# Mutating a minibinder against a bacterial VOC family protein

The starting design was a 65-residue minibinder that laid a strand and a helix against its target, a bacterial VOC family protein.

Target: MLDHTGIGVADVARSAAFYDAALGALGLRRVMQLPEDLGTDGIGYGRDHPIFWIDRFHPHSVKQHTAFAARSRAEVDAFHAAAMAAGGTDNGAPGLRSPATGYPQGYYAAFVLDPDGNNMEAVFRG

Starting design: GLKEYTLPLDYVDKNDKGYVITVKVIADENGEKYKEFARRLFFRLMSARNLEEVRRIVKELLAEQ

Predicted starting complex, target first:
């Protein structure tokens, strides 16, 4: 089981505006934050502990893919709406994905590109 | 010379209670050692599960200076 992961971003404040909204829709919040100072800022999102981090200690990531497990189809819908409102780029509207394209039956997901072009997904499998 | 840097670390526990752990770091004026401390702190915090672990990590890193 994945315990935590993270990505480097070009601008933590800009990405935080996106991730606060997108991950907030999934019930995740900022659990830890290092200050915006001398390029040392970073934010860990989670429920009980940080599971997803953004930072400026690494080169920013582009075209990375992360899928967050949502607890309902409504959460998937809310993730996409909140991410879009916060400046995300649509990469797949909420809906059932087709087994004809390789997805398991009942796979309900949405995809949004973050400010750096990383493909962020919320998925509910029932 | 040496300078005192202040790093306010924000933490929110599982009960939604917020804390600010103010870390004071003595390092060179150019900021390079301070940035290295912040990087080490960041990577250690990725594994922290509660306030006790956060405070322990801070204490250990300060002792390593």
């Amino acid at each position: 089981m994945l315990d935590h992961t993270g990505i480097g971003v070009a601008d933590v404040a800009r990405s935080a505006a996106f991730y606060d909204a997108a991950l907030g829709a999934l019930g995740l919040r900022r659990v830890m934050q290092l200050p915006e100072d001398l390029g040392t800022d970073g934010i860990g999102y989670g429920r009980d502990h940080p599971i997803f981090w953004i930072d400026r200690f690494h080169p920013h990531s582009v075209k990375q893919h992360t899928a967050f497990a949502a607890r309902s189809r409504a959460e998937v819908d809310a993730f996409h709406a909140a991410a879009m409102a916060a400046g995300g780029t649509d990469n797949g509207a909420p809906g059932l994905r087709s087994p004809a394209t390789g997805y398991p039956q009942g796979y309900y997901a949405a995809f949004v590109l973050d400010p750096d072009g990383n493909n962020m997904e919320a998925v509910f499998r029932g | 010379g040496l300078k005192e840097y202040t790093l306010p670390l924000d933490y929110v526990d599982k009960n939604d209670k917020g804390y600010v752990i103010t870390v004071k770091v003595i390092a060179d004026e150019n900021g390079e050692k301070y940035k290295e401390f912040a990087r080490r702190l960041f990577f250690r915090l990725m594994s922290a599960r509660n306030l006790e672990e956060v405070r322990r990590i801070v204490k250990e890193l300060l002792a390593e200076q």

All structures and effects on binding described here were computed, not measured.

The binder's first strand paired with a target strand, D10 and V12 making backbone hydrogen bonds to target Q33 and V31. Its first helix set F42, L45 and M46 against a largely hydrophobic surface that included target M32, L34, W53 and F57. At the edges, binder D16 and R49 formed salt bridges with target R29 and D3, respectively.

## L9Q and R39A

The L9Q/R39A mutant was strongly disfavored by the calculation relative to the starting design, the current lead. Binder L9 had rested on target L34, and R39 on target F57. The mutant could not be placed reliably, so either the polar glutamine or the truncated arginine might have been responsible.

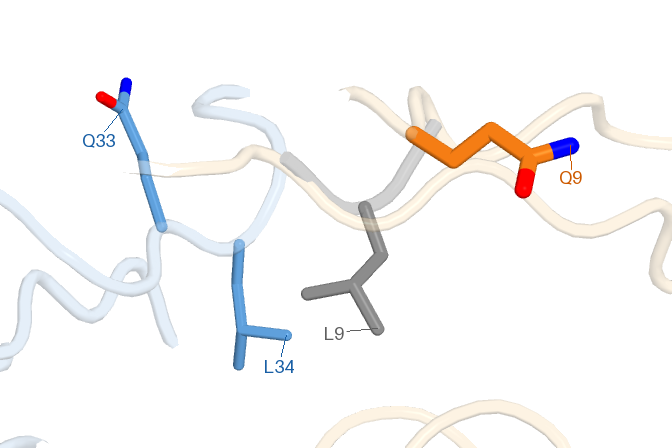
L9Q near target Q33 and L34, with the old side chain gray, the new one orange and target residues blue. In every panel, a dashed line is a polar contact in that particular model; the description keeps to bonds found in a majority of the models.

## D13E and M46K

D13E with M46K was expected to be a far weaker binder. Binder D13 had made a backbone hydrogen bond to target R29, while M46 lay against target H4 and W53. No dependable pose emerged. Burying lysine's charge was a plausible cost, though D13E was not tested separately.

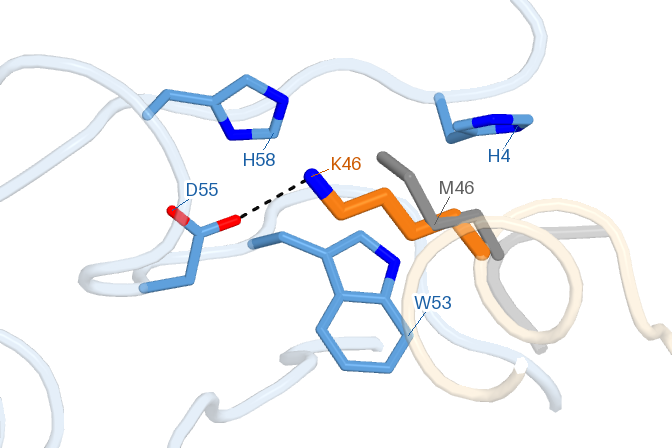
M46K with target H4, W53, D55 and H58.

## L9H

On its own, L9H underperformed badly in silico. The binding mode became uncertain, suggesting that a polar ring was a poor substitute for leucine's hydrophobic contact with target L34.

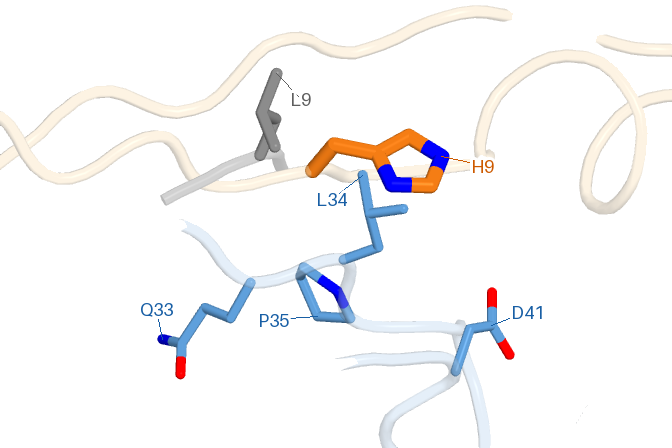
L9H with target Q33, L34, P35 and D41.

## F42V and R49L

The calculation rated F42V/R49L about level with the current lead, and neither mutation was kept. Binder V42 still touched target L34, W53 and F57 but not D55, while L49 stayed against target H49 without the salt bridge to D3. New contacts from binder L7 to target L34 and binder L45 to target W53 may have compensated.

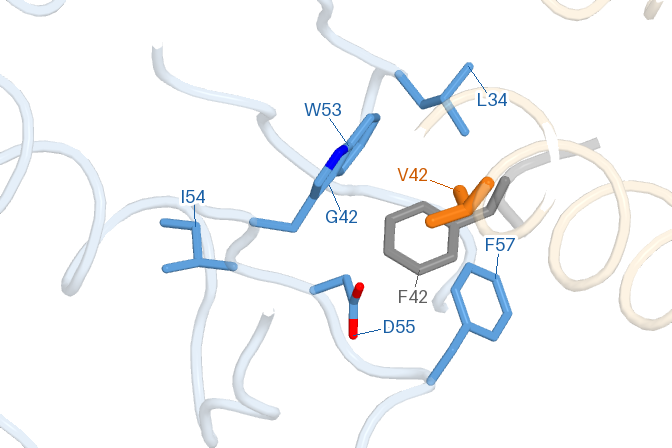
F42V among target L34, G42, W53, I54, D55 and F57.

## K14Q and F42A

The K14Q/F42A mutant was expected to bind more weakly. Binder Q14 remained against target D48, as lysine had been. A42, however, reached only target F57, giving up L34, W53 and D55, and binder M46 lost target H4. An underfilled hydrophobic site seemed the likelier explanation.

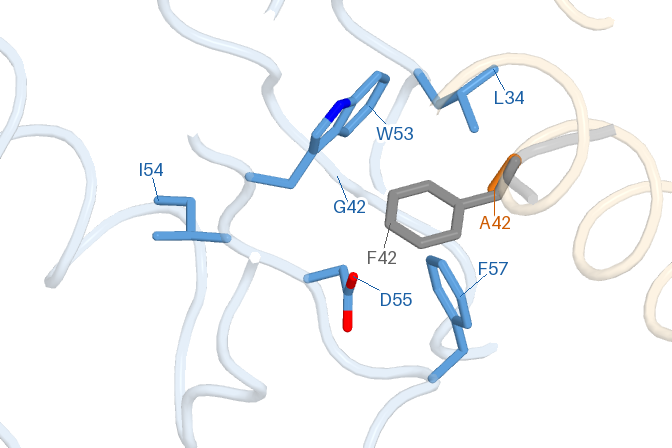
F42A among target L34, G42, W53, I54, D55 and F57.

## K35Y and F42I

K35Y with F42I performed much like the current lead in silico and was not retained. Isoleucine preserved all of phenylalanine's partners, suggesting that binder position 42 did not need an aromatic ring. Binder Y35 kept target T40 and exchanged L38 for F57.

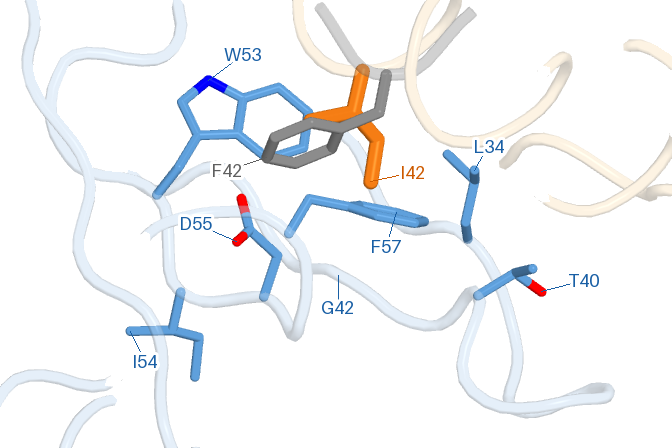
F42I among target L34, T40, G42, W53, I54, D55 and F57.

## R49E

The calculation disfavored R49E. Binder R49 had paired with target D3 and leaned on target H49. Glutamate instead put a negative charge beside D3, probably turning attraction into repulsion.

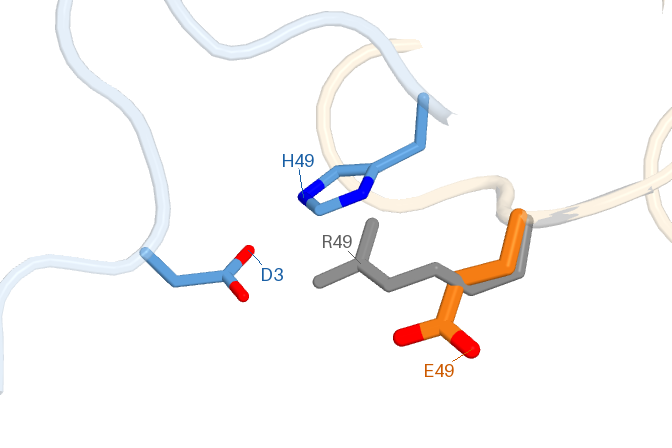
R49E with target D3 and H49.

## L9M and Y11E

Combining L9M and Y11E gave a much weaker expected binder. Binder L9 had covered target L34, and Y11 target V31 and M32. The mutant's placement was unreliable. Glutamate would suit that nonpolar patch poorly, but methionine could not be cleared, since every mutant lacking L9 had fared badly.

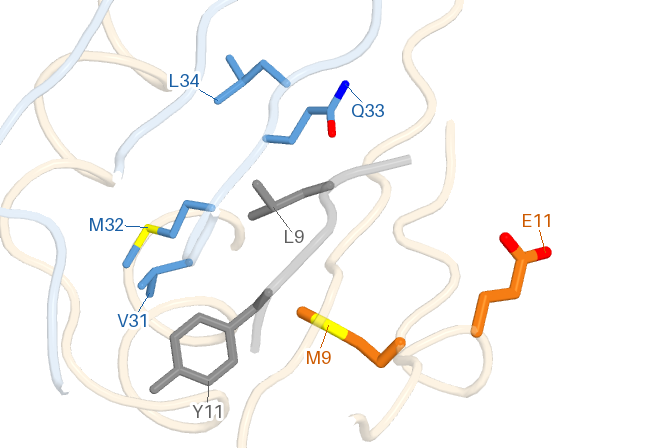
Y11E and L9M, laid onto the earlier design's pose, with target V31, M32, Q33 and L34.

## K14L and F42M

K14L/F42M was neither favored nor disfavored by the calculation, so the current lead stood. Binder L14 still met target D48, hinting that a positive charge was dispensable there. The flexible, nonpolar M42 kept phenylalanine's contacts and added target G42, while binder L45 gained target W53.

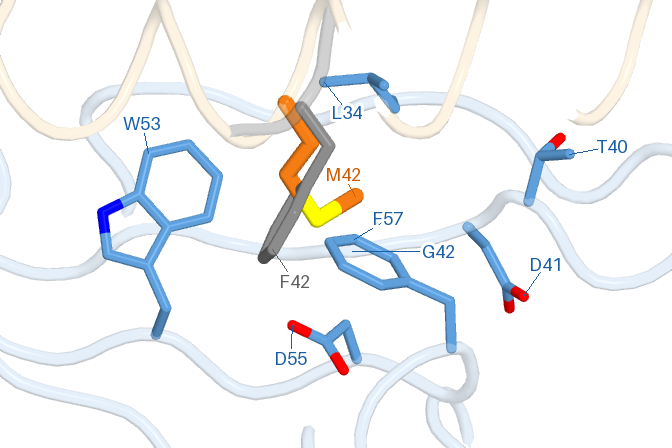
F42M among target L34, T40, D41, G42, W53, D55 and F57.

## L45M and M46R

The L45M/M46R mutant underperformed in silico. Binder M45 retained leucine's contact with target M32. R46 stayed on target W53 and formed a salt bridge with D55, but lost H4. The new ion pair may not have repaid the cost of stripping water from arginine, although L45M could also have contributed.

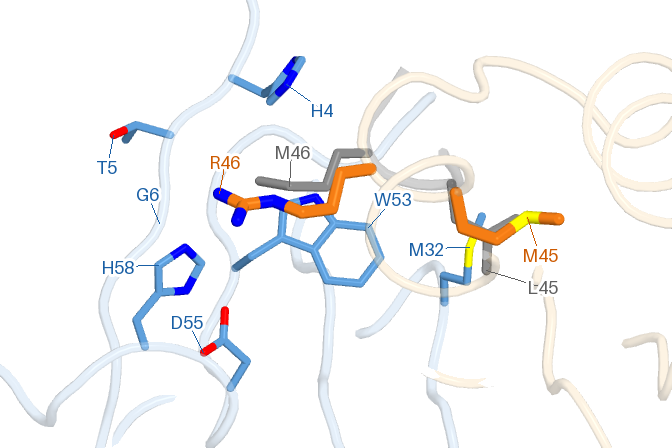
M46R and L45M with target H4, T5, G6, M32, W53, D55 and H58.

## L45Y and A48E

L45Y together with A48E was heavily disfavored by the calculation. Binder L45 had sat against target M32, while A48 only grazed target M32, H49 and P50. With no trustworthy pose to inspect, crowding by the tyrosine and an ill-placed charge both remained possible.

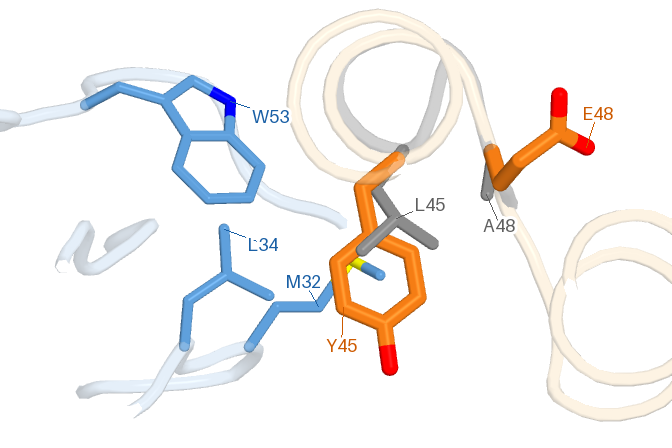
L45Y and A48E with target M32, L34 and W53.

## V12T and A38V

The V12T/A38V mutant outperformed the starting design in silico and became the current lead. Binder T12 kept the backbone pairing with target V31. V38 reached target F57 as well as T40, alanine's partner, and binder V54 gained target M32. Better filling beside F57 was an attractive explanation, though neither mutation was tested alone.

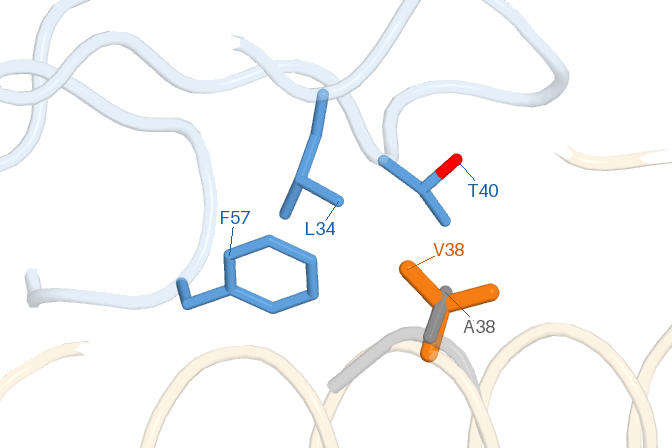
A38V with target L34, T40 and F57.

## V38Y

Compared with this new lead, V38Y was expected to bind far more weakly. The binder's tyrosine kept target T40, reached L34 and D37, and hydrogen-bonded to the backbone of P35. But it left target F57, and binder K35 lost target T40. The ring was probably too large for valine's niche, despite its extra contacts.

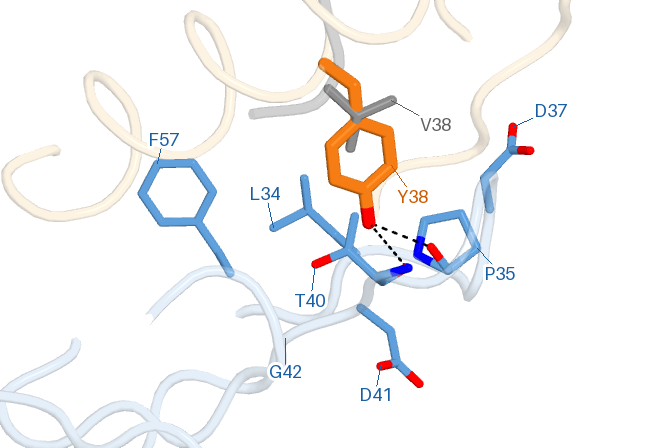
V38Y among target L34, P35, D37, T40, D41, G42 and F57.

## L45E and R49H

In silico, L45E/R49H fell far short of the current lead. Binder E45 brought a carboxylate against target M32 and W53, nonpolar neighbors that offer little compensation for lost water. The new histidine still touched target H49, but made only a hydrogen bond to D3 where arginine had made a salt bridge. Either change could have hurt.

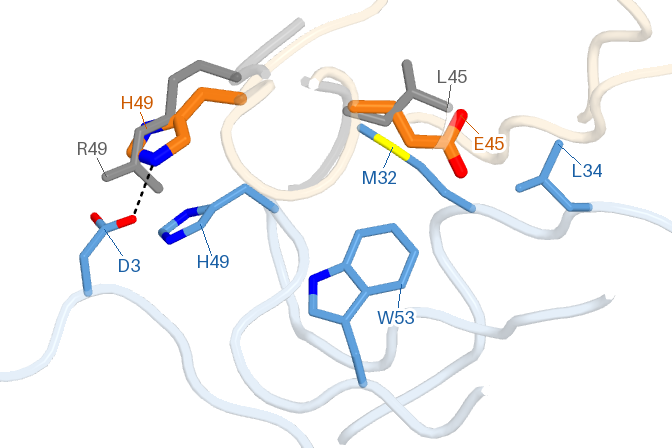
R49H and L45E with target D3, M32, L34, H49 and W53.

## T12V and F42L

The calculation favored T12V/F42L, which became the current lead, restoring the original V12 and retaining V38. Backbone pairing with target V31 persisted. Binder L42 kept target L34, W53, D55 and F57, while dropping H58, which phenylalanine had touched in the preceding lead. Binder L45 gained target W53 and M46 gained T5, although F43 lost F57 and V54 lost M32. Leucine may have let the helix settle better, but valine's strand preference could also have helped.

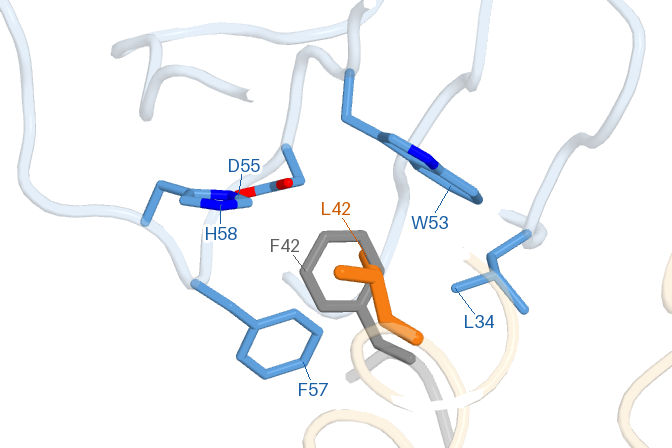
F42L among target L34, W53, D55, F57 and H58.

## D10K

D10K was expected to be a stronger binder than the current lead and was kept. Binder K10 preserved the backbone pairing with target Q33 and also lay against that residue, while binder L41 gained target L34. Lysine's long aliphatic stem probably supplied contact that aspartate could not; no salt bridge appeared.

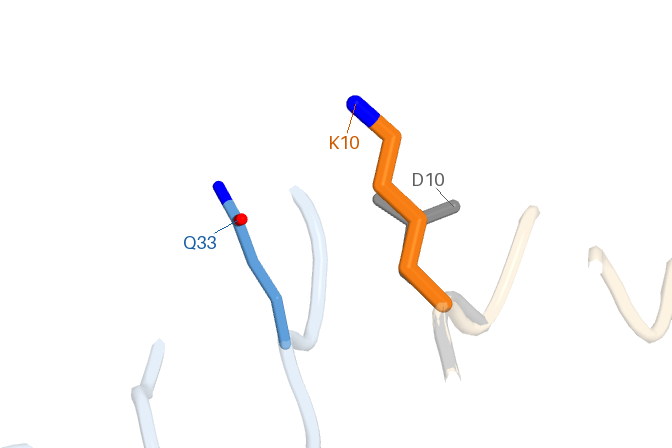
D10K beside target Q33.

## The resulting design

The best design carried D10K, A38V and F42L. It far outperformed the starting design in silico, and its interface was predicted with confidence.

Final design: GLKEYTLPLKYVDKNDKGYVITVKVIADENGEKYKEFVRRLLFRLMSARNLEEVRRIVKELLAEQ

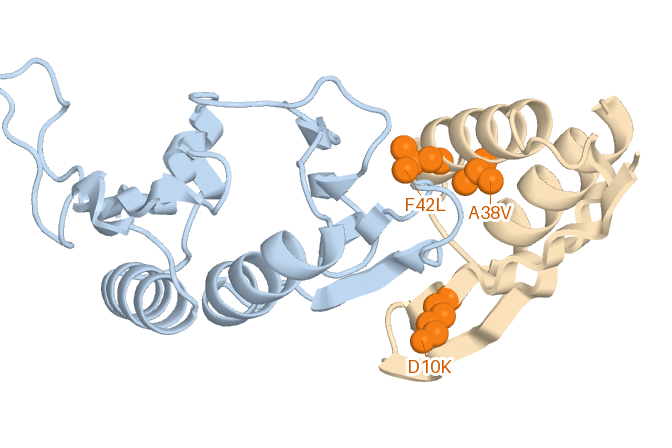
The final complex, with the target pale blue, the binder pale orange and side chains that differ from the start as orange spheres.

## What this target wants from a binder

The predictions favored a binder strand paired with target V31 and Q33, with leucine at position 9 against target L34 and lysine at 10 along Q33. Y11, covering target V31 and M32, was replaced only in a strongly disfavored double mutant.

On the binder helix, the predictions favored moderately sized hydrophobic side chains: valine at 38 beside target F57, leucine at 42 against L34, W53 and F57, and the original L45 and M46 over M32 and W53. Position 42 appeared to tolerate several nonpolar shapes. At the edge, arginine at 49 suited target D3.

Judging by single mutants, the changes to avoid were histidine at binder position 9, tyrosine at 38 and glutamate at 49. Double mutants argued less directly against alanine at 42, tyrosine at 45, and charges at 11, 45 or 46.